Designing a nanobody against a BLUF domain-containing protein

The target is a BLUF domain-containing protein from Gammaproteobacteria: MSVGNVRVIYCSTVTSSLKKDNFIELVRASVINNKNLNITGILLFNGRYFFQVLEGDNGVVNKLLDKINGDDRHAEIDILSRRAIDSRLFPKWSMELIDANNDFFKETYGGEFNPYLFTDQQSLECATNAKAWRMRRLQEAS

The starting nanobody, numbered sequentially rather than by an antibody scheme: EVQLVESGGGLVQAGGSLRLSCVASGIIVDLRFLAWYRQPPGNERDWVATIFSKRLFYADSVKGRFTVSRDNAKNTLYLQMNSLEPEDTATYYCWDVQGIIWGQGTLVTVSS

Predicted complex (target, then binder):
Amino acid sequence: MSVGNVRVIYCSTVTSSLKKDNFIELVRASVINNKNLNITGILLFNGRYFFQVLEGDNGVVNKLLDKINGDDRHAEIDILSRRAIDSRLFPKWSMELIDANNDFFKETYGGEFNPYLFTDQQSLECATNAKAWRMRRLQEAS
Amino acid sequence: EVQLVESGGGLVQAGGSLRLSCVASGIIVDLRFLAWYRQPPGNERDWVATIFSKRLFYADSVKGRFTVSRDNAKNTLYLQMNSLEPEDTATYYCWDVQGIIWGQGTLVTVSS
């Protein structure tokens, strides 16, 4: 039994193997699997890059990362942050999908969103900013 | 709780048009990854179209004939179907991909 949870943040680059129909399957499968595995987090996508936060049991997250690394719909996987956690940033979201090609991300990151340039701390800030922005959007729409 | 309610299905002759609606509650359609699927009689569900943010995607079999849109004030997703063919006969479902929530479906029958 795991004694603790981890948060891993990674980025990656889409490949030509990502097609319009298998992108839906990628998202659907990820949501189902994360829910079944008690993994929470977000997925940012801007058309070119993925930025994903995964929170859950250390062993479970490691096994999921092995599967993610073998998926040919993306490549150039870079682990930006790995931290033991006492509490989750995204406790209610199995995988919240956010289009990072929006005015908030353009203003915040000064042009093209490029997560490969993030330090560990900057990747955590990105995750936190994304949560705050989505929560604000949900509040405004209510 | 999240609910998706499809409507607008019916019987139509080949070449005709229908507009399907999917009224959502418990989610905000502008913020979700939403799709239309269809299930022809005796077959598996097939992807039809997707809307996510400003990104729109269509299956090759419907491209140019079907259009996805949404009305944020009514929290409703639409599928406009033109130039309908008998092969479009199916139960149509809207789907919140992020929440794994399906609607109950609406039947479209296209007669020749």

All structures and outcomes here come from computation, and none has been measured experimentally.

Problem. Binder Phe33 in CDR1 rests against target Phe23, Ile24, Val27 and Leu97, while Phe52 in CDR2 meets target Leu97, Ile98 and Asp99. What follows from mutating Phe33 to Met and Phe52 to Trp?

Solution. The candidate ranks higher and becomes the incumbent, the design on which further mutations are made. Met33 keeps the same partners, and Trp52 adds target Phe23 and Phe45. The larger ring plausibly covers more hydrophobic surface, though the pair shares the credit.

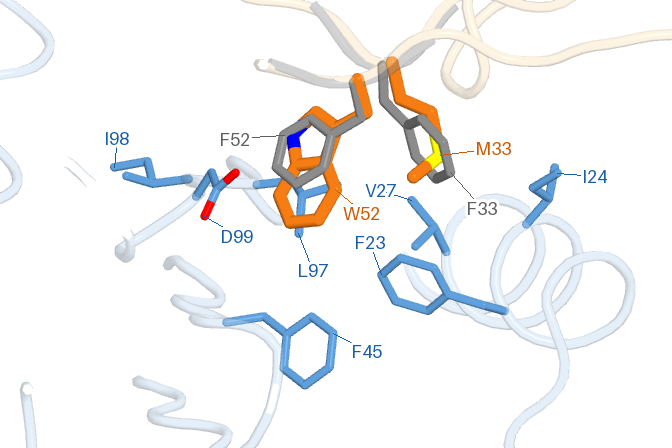
Phe52 to Trp and Phe33 to Met, with old side chains gray, new ones orange and target residues, including Phe23, Phe45 and Leu97, blue. These views use one predicted model apiece and draw its polar contacts as dashes; the text follows the consensus of the predictions, so the two can differ.

Problem. Binder Thr50 in CDR2 touches target Ile24, whereas Gly99 in CDR3 has no lasting partner. How do Thr50 to Pro and Gly99 to Trp fare?

Solution. They rank far lower, and the nanobody cannot be placed reliably on the target. Proline may distort the backbone, or tryptophan may crowd its loop, but there are no trustworthy contacts to tell us.

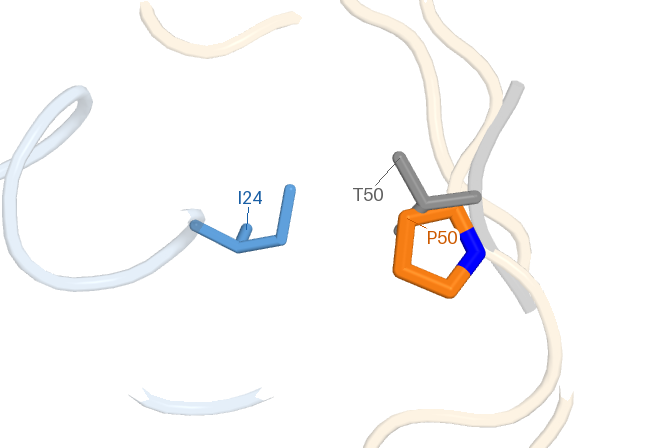
Thr50 to Pro beside target Ile24.

Problem. What if the only mutation is Gly99 to Glu, at that same unengaged binder position?

Solution. It is predicted to be tolerated, with no real gain, so the incumbent stays. Glutamate finds no regular partner either, which suggests that its charge sits clear of the interface.

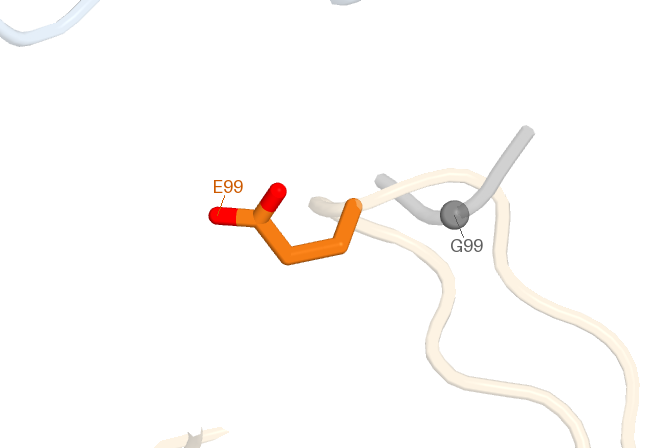
Gly99 to Glu, with no target residue near enough to draw.

Problem. Binder Trp95 in CDR3 lies against target Arg28. What happens when Trp95 to Tyr accompanies Gly99 to Thr?

Solution. The ranking is about level, and neither mutation is kept. Tyr95 still meets target Arg28, Thr99 remains unengaged, and binder Phe57 picks up target Phe23. One aromatic face can apparently replace the other in this setting.

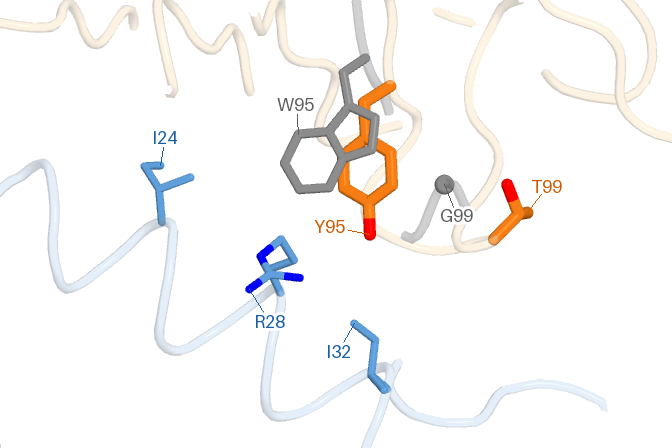
Trp95 to Tyr and Gly99 to Thr, with target Ile24, Arg28 and Ile32.

Problem. In CDR2, binder Arg55 forms a salt bridge with target Asp99 and a hydrogen bond to the backbone of target Asn46. Binder Tyr58 hydrogen-bonds through its own backbone to target Lys20. What do Arg55 to Leu and Tyr58 to Met do?

Solution. They are predicted to destabilize the complex. Neither new residue holds a contact, and although binder Phe57 gains target Ile24, binder Met33 and Trp47 lose target Leu97 and Lys20, respectively. Leucine cannot replace arginine's polar bonds, which is probably part of the cost.

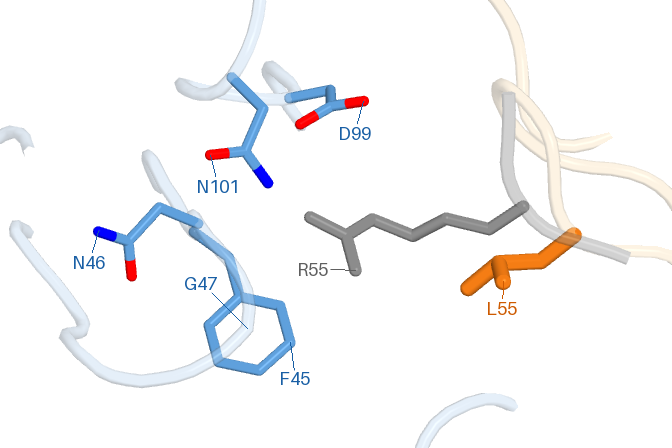
Arg55 to Leu near target Asn46 and Asp99.

Problem. Binder Leu31 in CDR1 nestles against Arg134, Arg137 and Leu138 on a target helix. What would you expect from Leu31 to Lys?

Solution. The mutation is predicted to be severely damaging, leaving no dependable binding arrangement. A likely cause is that it trades hydrophobic packing for a positive charge beside the target's arginines.

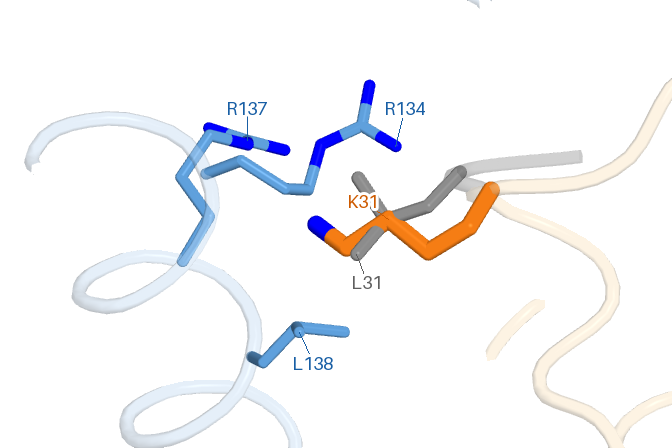
Leu31 to Lys, with target Arg134, Arg137 and Leu138.

Problem. Binder Ser53 in CDR2 hydrogen-bonds to target Asp99, and Val97 in CDR3 contacts target Ile24, Val27 and Arg28. Ser53 to Thr and Val97 to Ile each add one carbon. How does the complex respond?

Solution. This candidate ranks lower. Thr53 preserves the hydrogen bond, but Ile97 loses target Ile24, and binder Tyr58 loses its backbone bond to target Lys20. The added bulk at either position may shift how the nanobody sits.

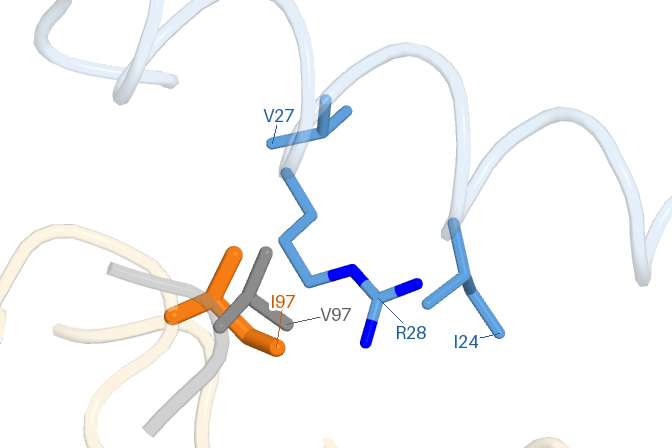
Val97 to Ile, with target Ile24, Val27 and Arg28.

Problem. Binder Arg32 in CDR1 only grazes target Glu96. What is the effect of Arg32 to Asn?

Solution. It is expected to reduce affinity, even though Asn32 hydrogen-bonds to target Arg134 and binder Phe57 gains target Ile24. These contacts do not explain the result, although a lost long-range attraction to the glutamate is possible.

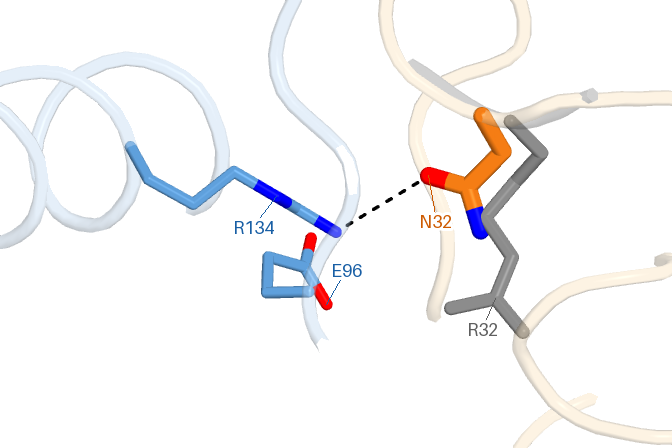
Arg32 to Asn, with target Glu96 and Arg134.

Problem. Binder Gln98 in CDR3 now brushes target Val31, Met95 and Glu96. Does the shortening from Gln98 to Asn matter?

Solution. The shorter amide ranks lower. It makes only glancing contact with target Val31 and Leu97. Glutamine's reach may help, but such faint contacts offer no firm explanation.

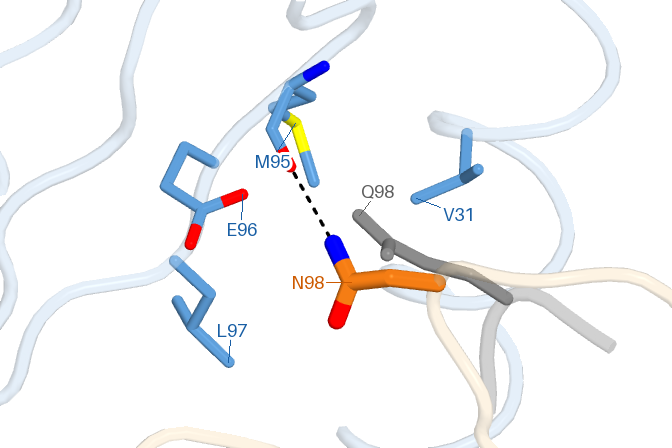
Gln98 to Asn among target Val31, Met95, Glu96 and Leu97.

Problem. Binder Ile28 in CDR1 touches target Leu138 and Ala141, while binder Val97 meets target Ile24, Val27 and Arg28. What comes of trimming both, Ile28 to Val and Val97 to Ala?

Solution. The pair is predicted to be advantageous and gives the new incumbent. Val28 retains only target Ala141, and Ala97 only target Ile24. That isoleucine also gains binder Trp95 as a neighbor and loses binder Trp47. Smaller side chains may let the surfaces settle together more comfortably, though neither mutation can be credited alone.

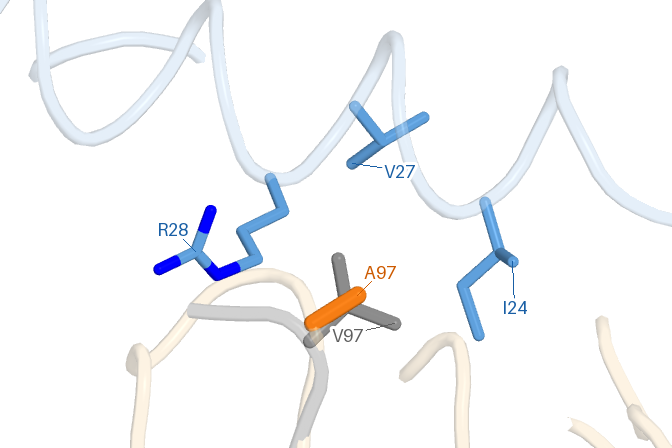
Val97 to Ala, with target Ile24, Val27 and Arg28.

Problem. Binder Ser53 and Arg55 both engage target Asp99, and the arginine also bonds to the backbone of target Asn46. Where do Ser53 to Tyr and Arg55 to Glu lead?

Solution. They are predicted to destabilize the complex greatly. Tyr53 touches target Asp99 and Asn102 without the hydrogen bond, and Glu55 puts a negative charge near that aspartate. Elsewhere, binder Leu31 gains a backbone hydrogen bond to target Arg134, and packing around target Ile24 rearranges. Exchanging polar bonds for repulsion is the likely problem.

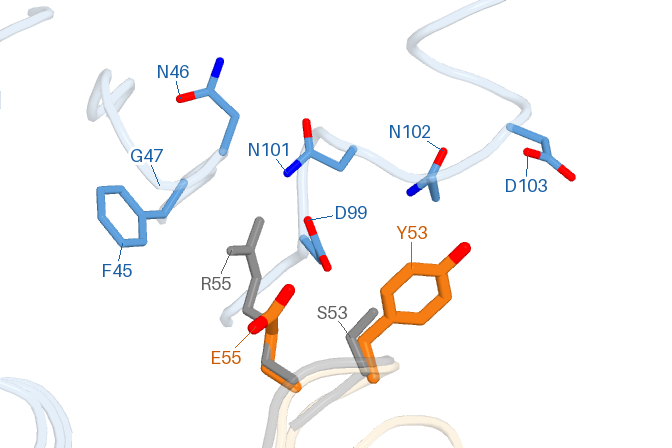
Ser53 to Tyr and Arg55 to Glu near target Asn46, Asp99 and Asn102.

Problem. Binder Val28 contacts target Ala141, and binder Ala97 contacts target Ile24. How do Val28 to Ile and Ala97 to Leu compare with the incumbent?

Solution. They rank lower. Ile28 recovers target Leu138, but Leu97 reaches nothing beyond target Ile24, which loses binder Met33 and Trp95 while regaining binder Trp47. This fits the idea of limited room at binder position 97, without isolating it.

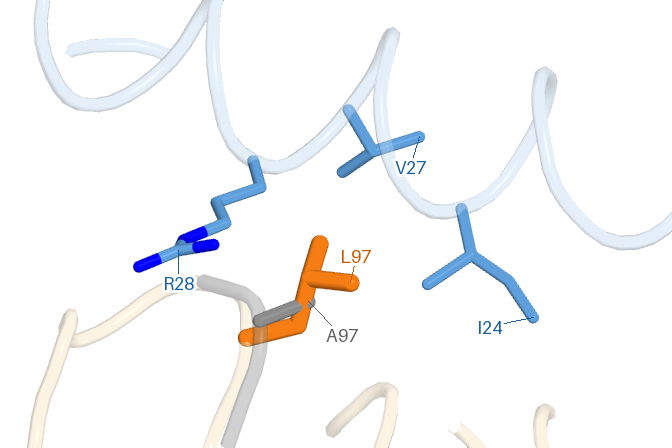
Ala97 to Leu, with target Ile24, Val27 and Arg28.

Problem. With binder Val28 still resting on target Ala141, what does Val28 to Ala do by itself?

Solution. Affinity is expected to fall. Ala28 scarcely reaches target Ala141, so its methyl group is probably too short to maintain useful hydrophobic contact.

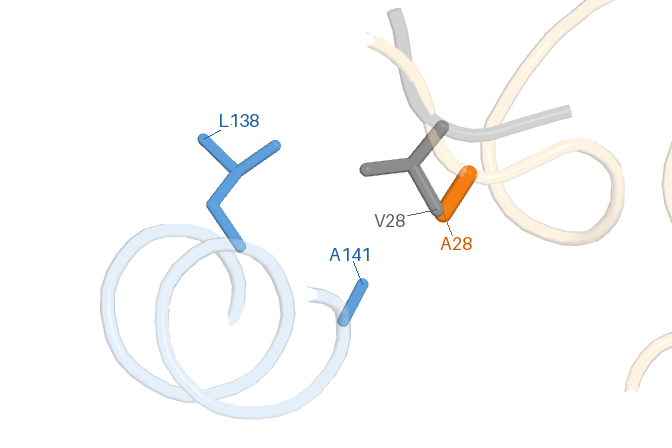
Val28 to Ala, with target Leu138 and Ala141.

Problem. Binder Met33 sits among target Phe23, Ile24, Val27 and Leu97. What does Met33 to Phe, a return to the starting residue, bring?

Solution. It is predicted to stabilize the complex and is carried forward. Phe33 has the same partners, while binder Phe57 gains target Phe23 and Ile24. Binder Trp47 exchanges target Lys20 for Ile24, which binder Trp95 and Ala97 no longer touch. A rigid ring may fill this hydrophobic patch better than flexible methionine. That hints that Trp52 drove the earlier gain, although the surrounding sequence has since changed.

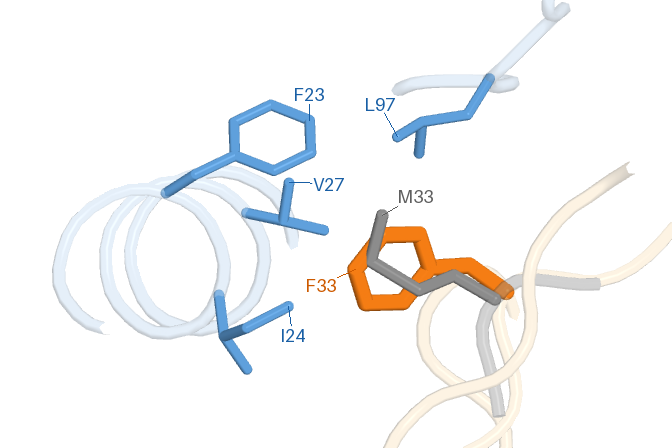
Met33 to Phe among target Phe23, Ile24, Val27 and Leu97.

Problem. Binder Trp52 spans target Phe23, Phe45, Leu97, Ile98 and Asp99, and binder Ser53 hydrogen-bonds to that aspartate. What follows from Trp52 to Gly with Ser53 to Met?

Solution. The candidate ranks far lower, and its position on the target becomes uncertain. Removing the large ring and the hydroxyl together probably takes away a central anchor.

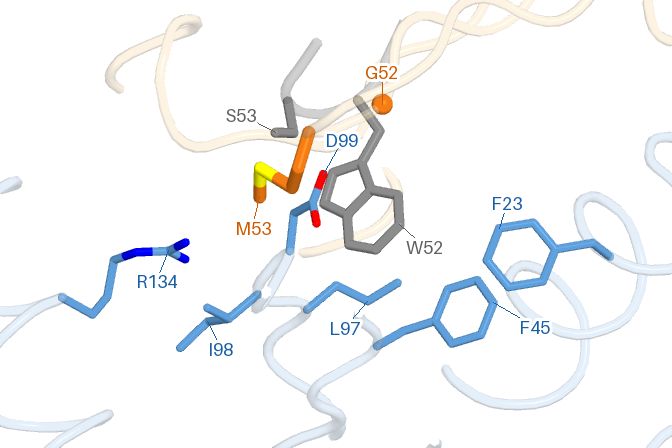
Trp52 to Gly and Ser53 to Met, laid onto the incumbent's pose, with target Phe23, Phe45, Leu97 and Asp99.

Problem. Binder Thr50 touches target Ile24, and binder Trp95 leans on target Arg28. What about Thr50 to Leu together with Trp95 to Tyr?

Solution. The combination is predicted to be damaging. Leu50 keeps its partner, but Tyr95 only skims the arginine. Binder Phe57 loses target Phe23 and Ile24, and binder Trp47 trades target Asp21 for Lys20. Since Tyr95 is tolerated in an earlier candidate, suspicion falls on leucine's bulk, though the two settings differ.

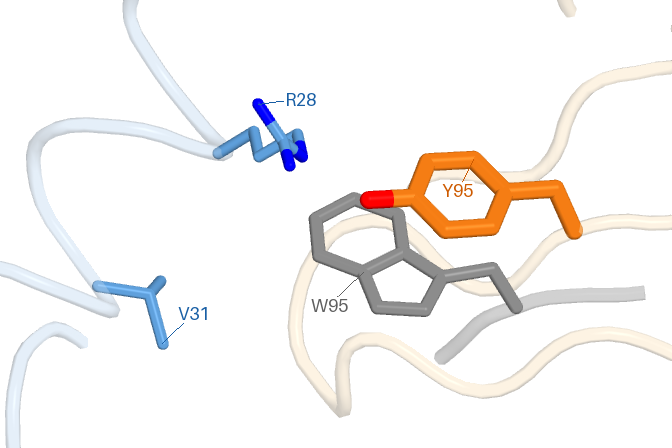
Trp95 to Tyr, with target Arg28 and Val31.

Problem. Binder Leu31 still lies against target Arg134, Arg137 and Leu138. How does an aromatic replacement, Leu31 to Tyr, fare?

Solution. It ranks lower. Tyr31 contacts target Trp133 instead of leucine's partners, and binder Arg32 ends up near the like-charged target Arg134. The ring seems to fit poorly where leucine sits, perhaps displacing the loop.

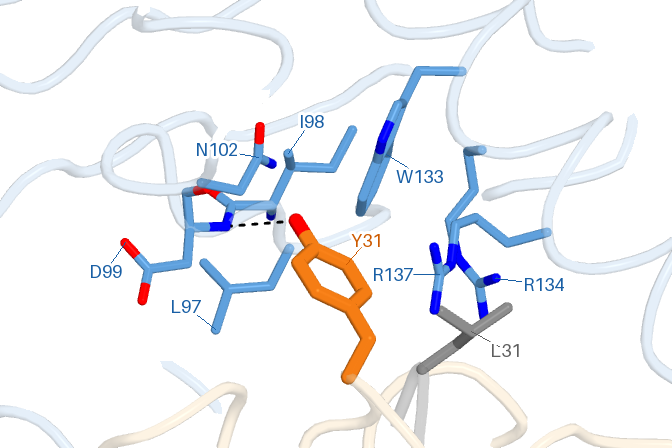
Leu31 to Tyr, with target residues including Trp133, Arg134 and Arg137.

The best design overall carries Ile28 to Val, Phe52 to Trp and Val97 to Ala, with Phe33 restored. It ranks far higher than the start, and its interface is predicted with confidence. Its sequence is: EVQLVESGGGLVQAGGSLRLSCVASGIVVDLRFLAWYRQPPGNERDWVATIWSKRLFYADSVKGRFTVSRDNAKNTLYLQMNSLEPEDTATYYCWDAQGIIWGQGTLVTVSS

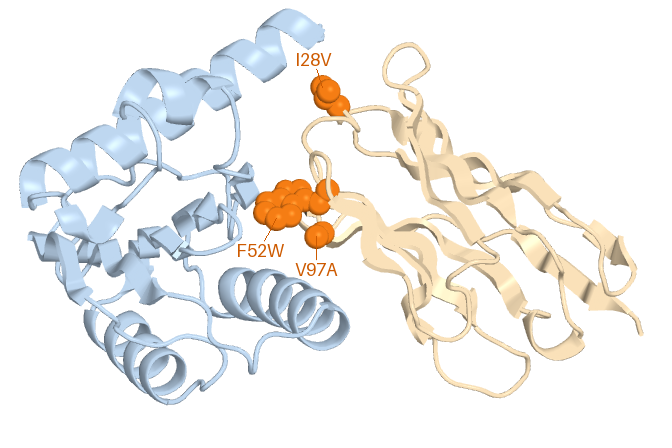
The whole final complex, with the target pale blue, the binder pale orange and side chains that differ from the start as orange spheres.

What, then, does this target want from a binder? The predictions favor an aromatic center, with binder Phe33 and Trp52 covering the hydrophobic surface around target Phe23, Ile24, Phe45 and Leu97. Beside it, they favor a small hydrogen-bonding residue at binder position 53 and arginine at 55, both facing target Asp99. Against the target helix running from Arg134 to Ala141, they prefer leucine at binder position 31 and valine at 28.

In CDR3, the favored design has a small residue at 97, although that position is only ever mutated alongside another, and an aromatic ring at 95 against target Arg28. Binder Arg32, Thr50 and Gln98 appear worth keeping, while binder position 99 accepts glutamate or threonine. The predictions argue against lysine or tyrosine at binder position 31, a negative charge facing target Asp99, added bulk at binder positions 50 and 97, and stripping CDR2 of its large ring and polar bonds.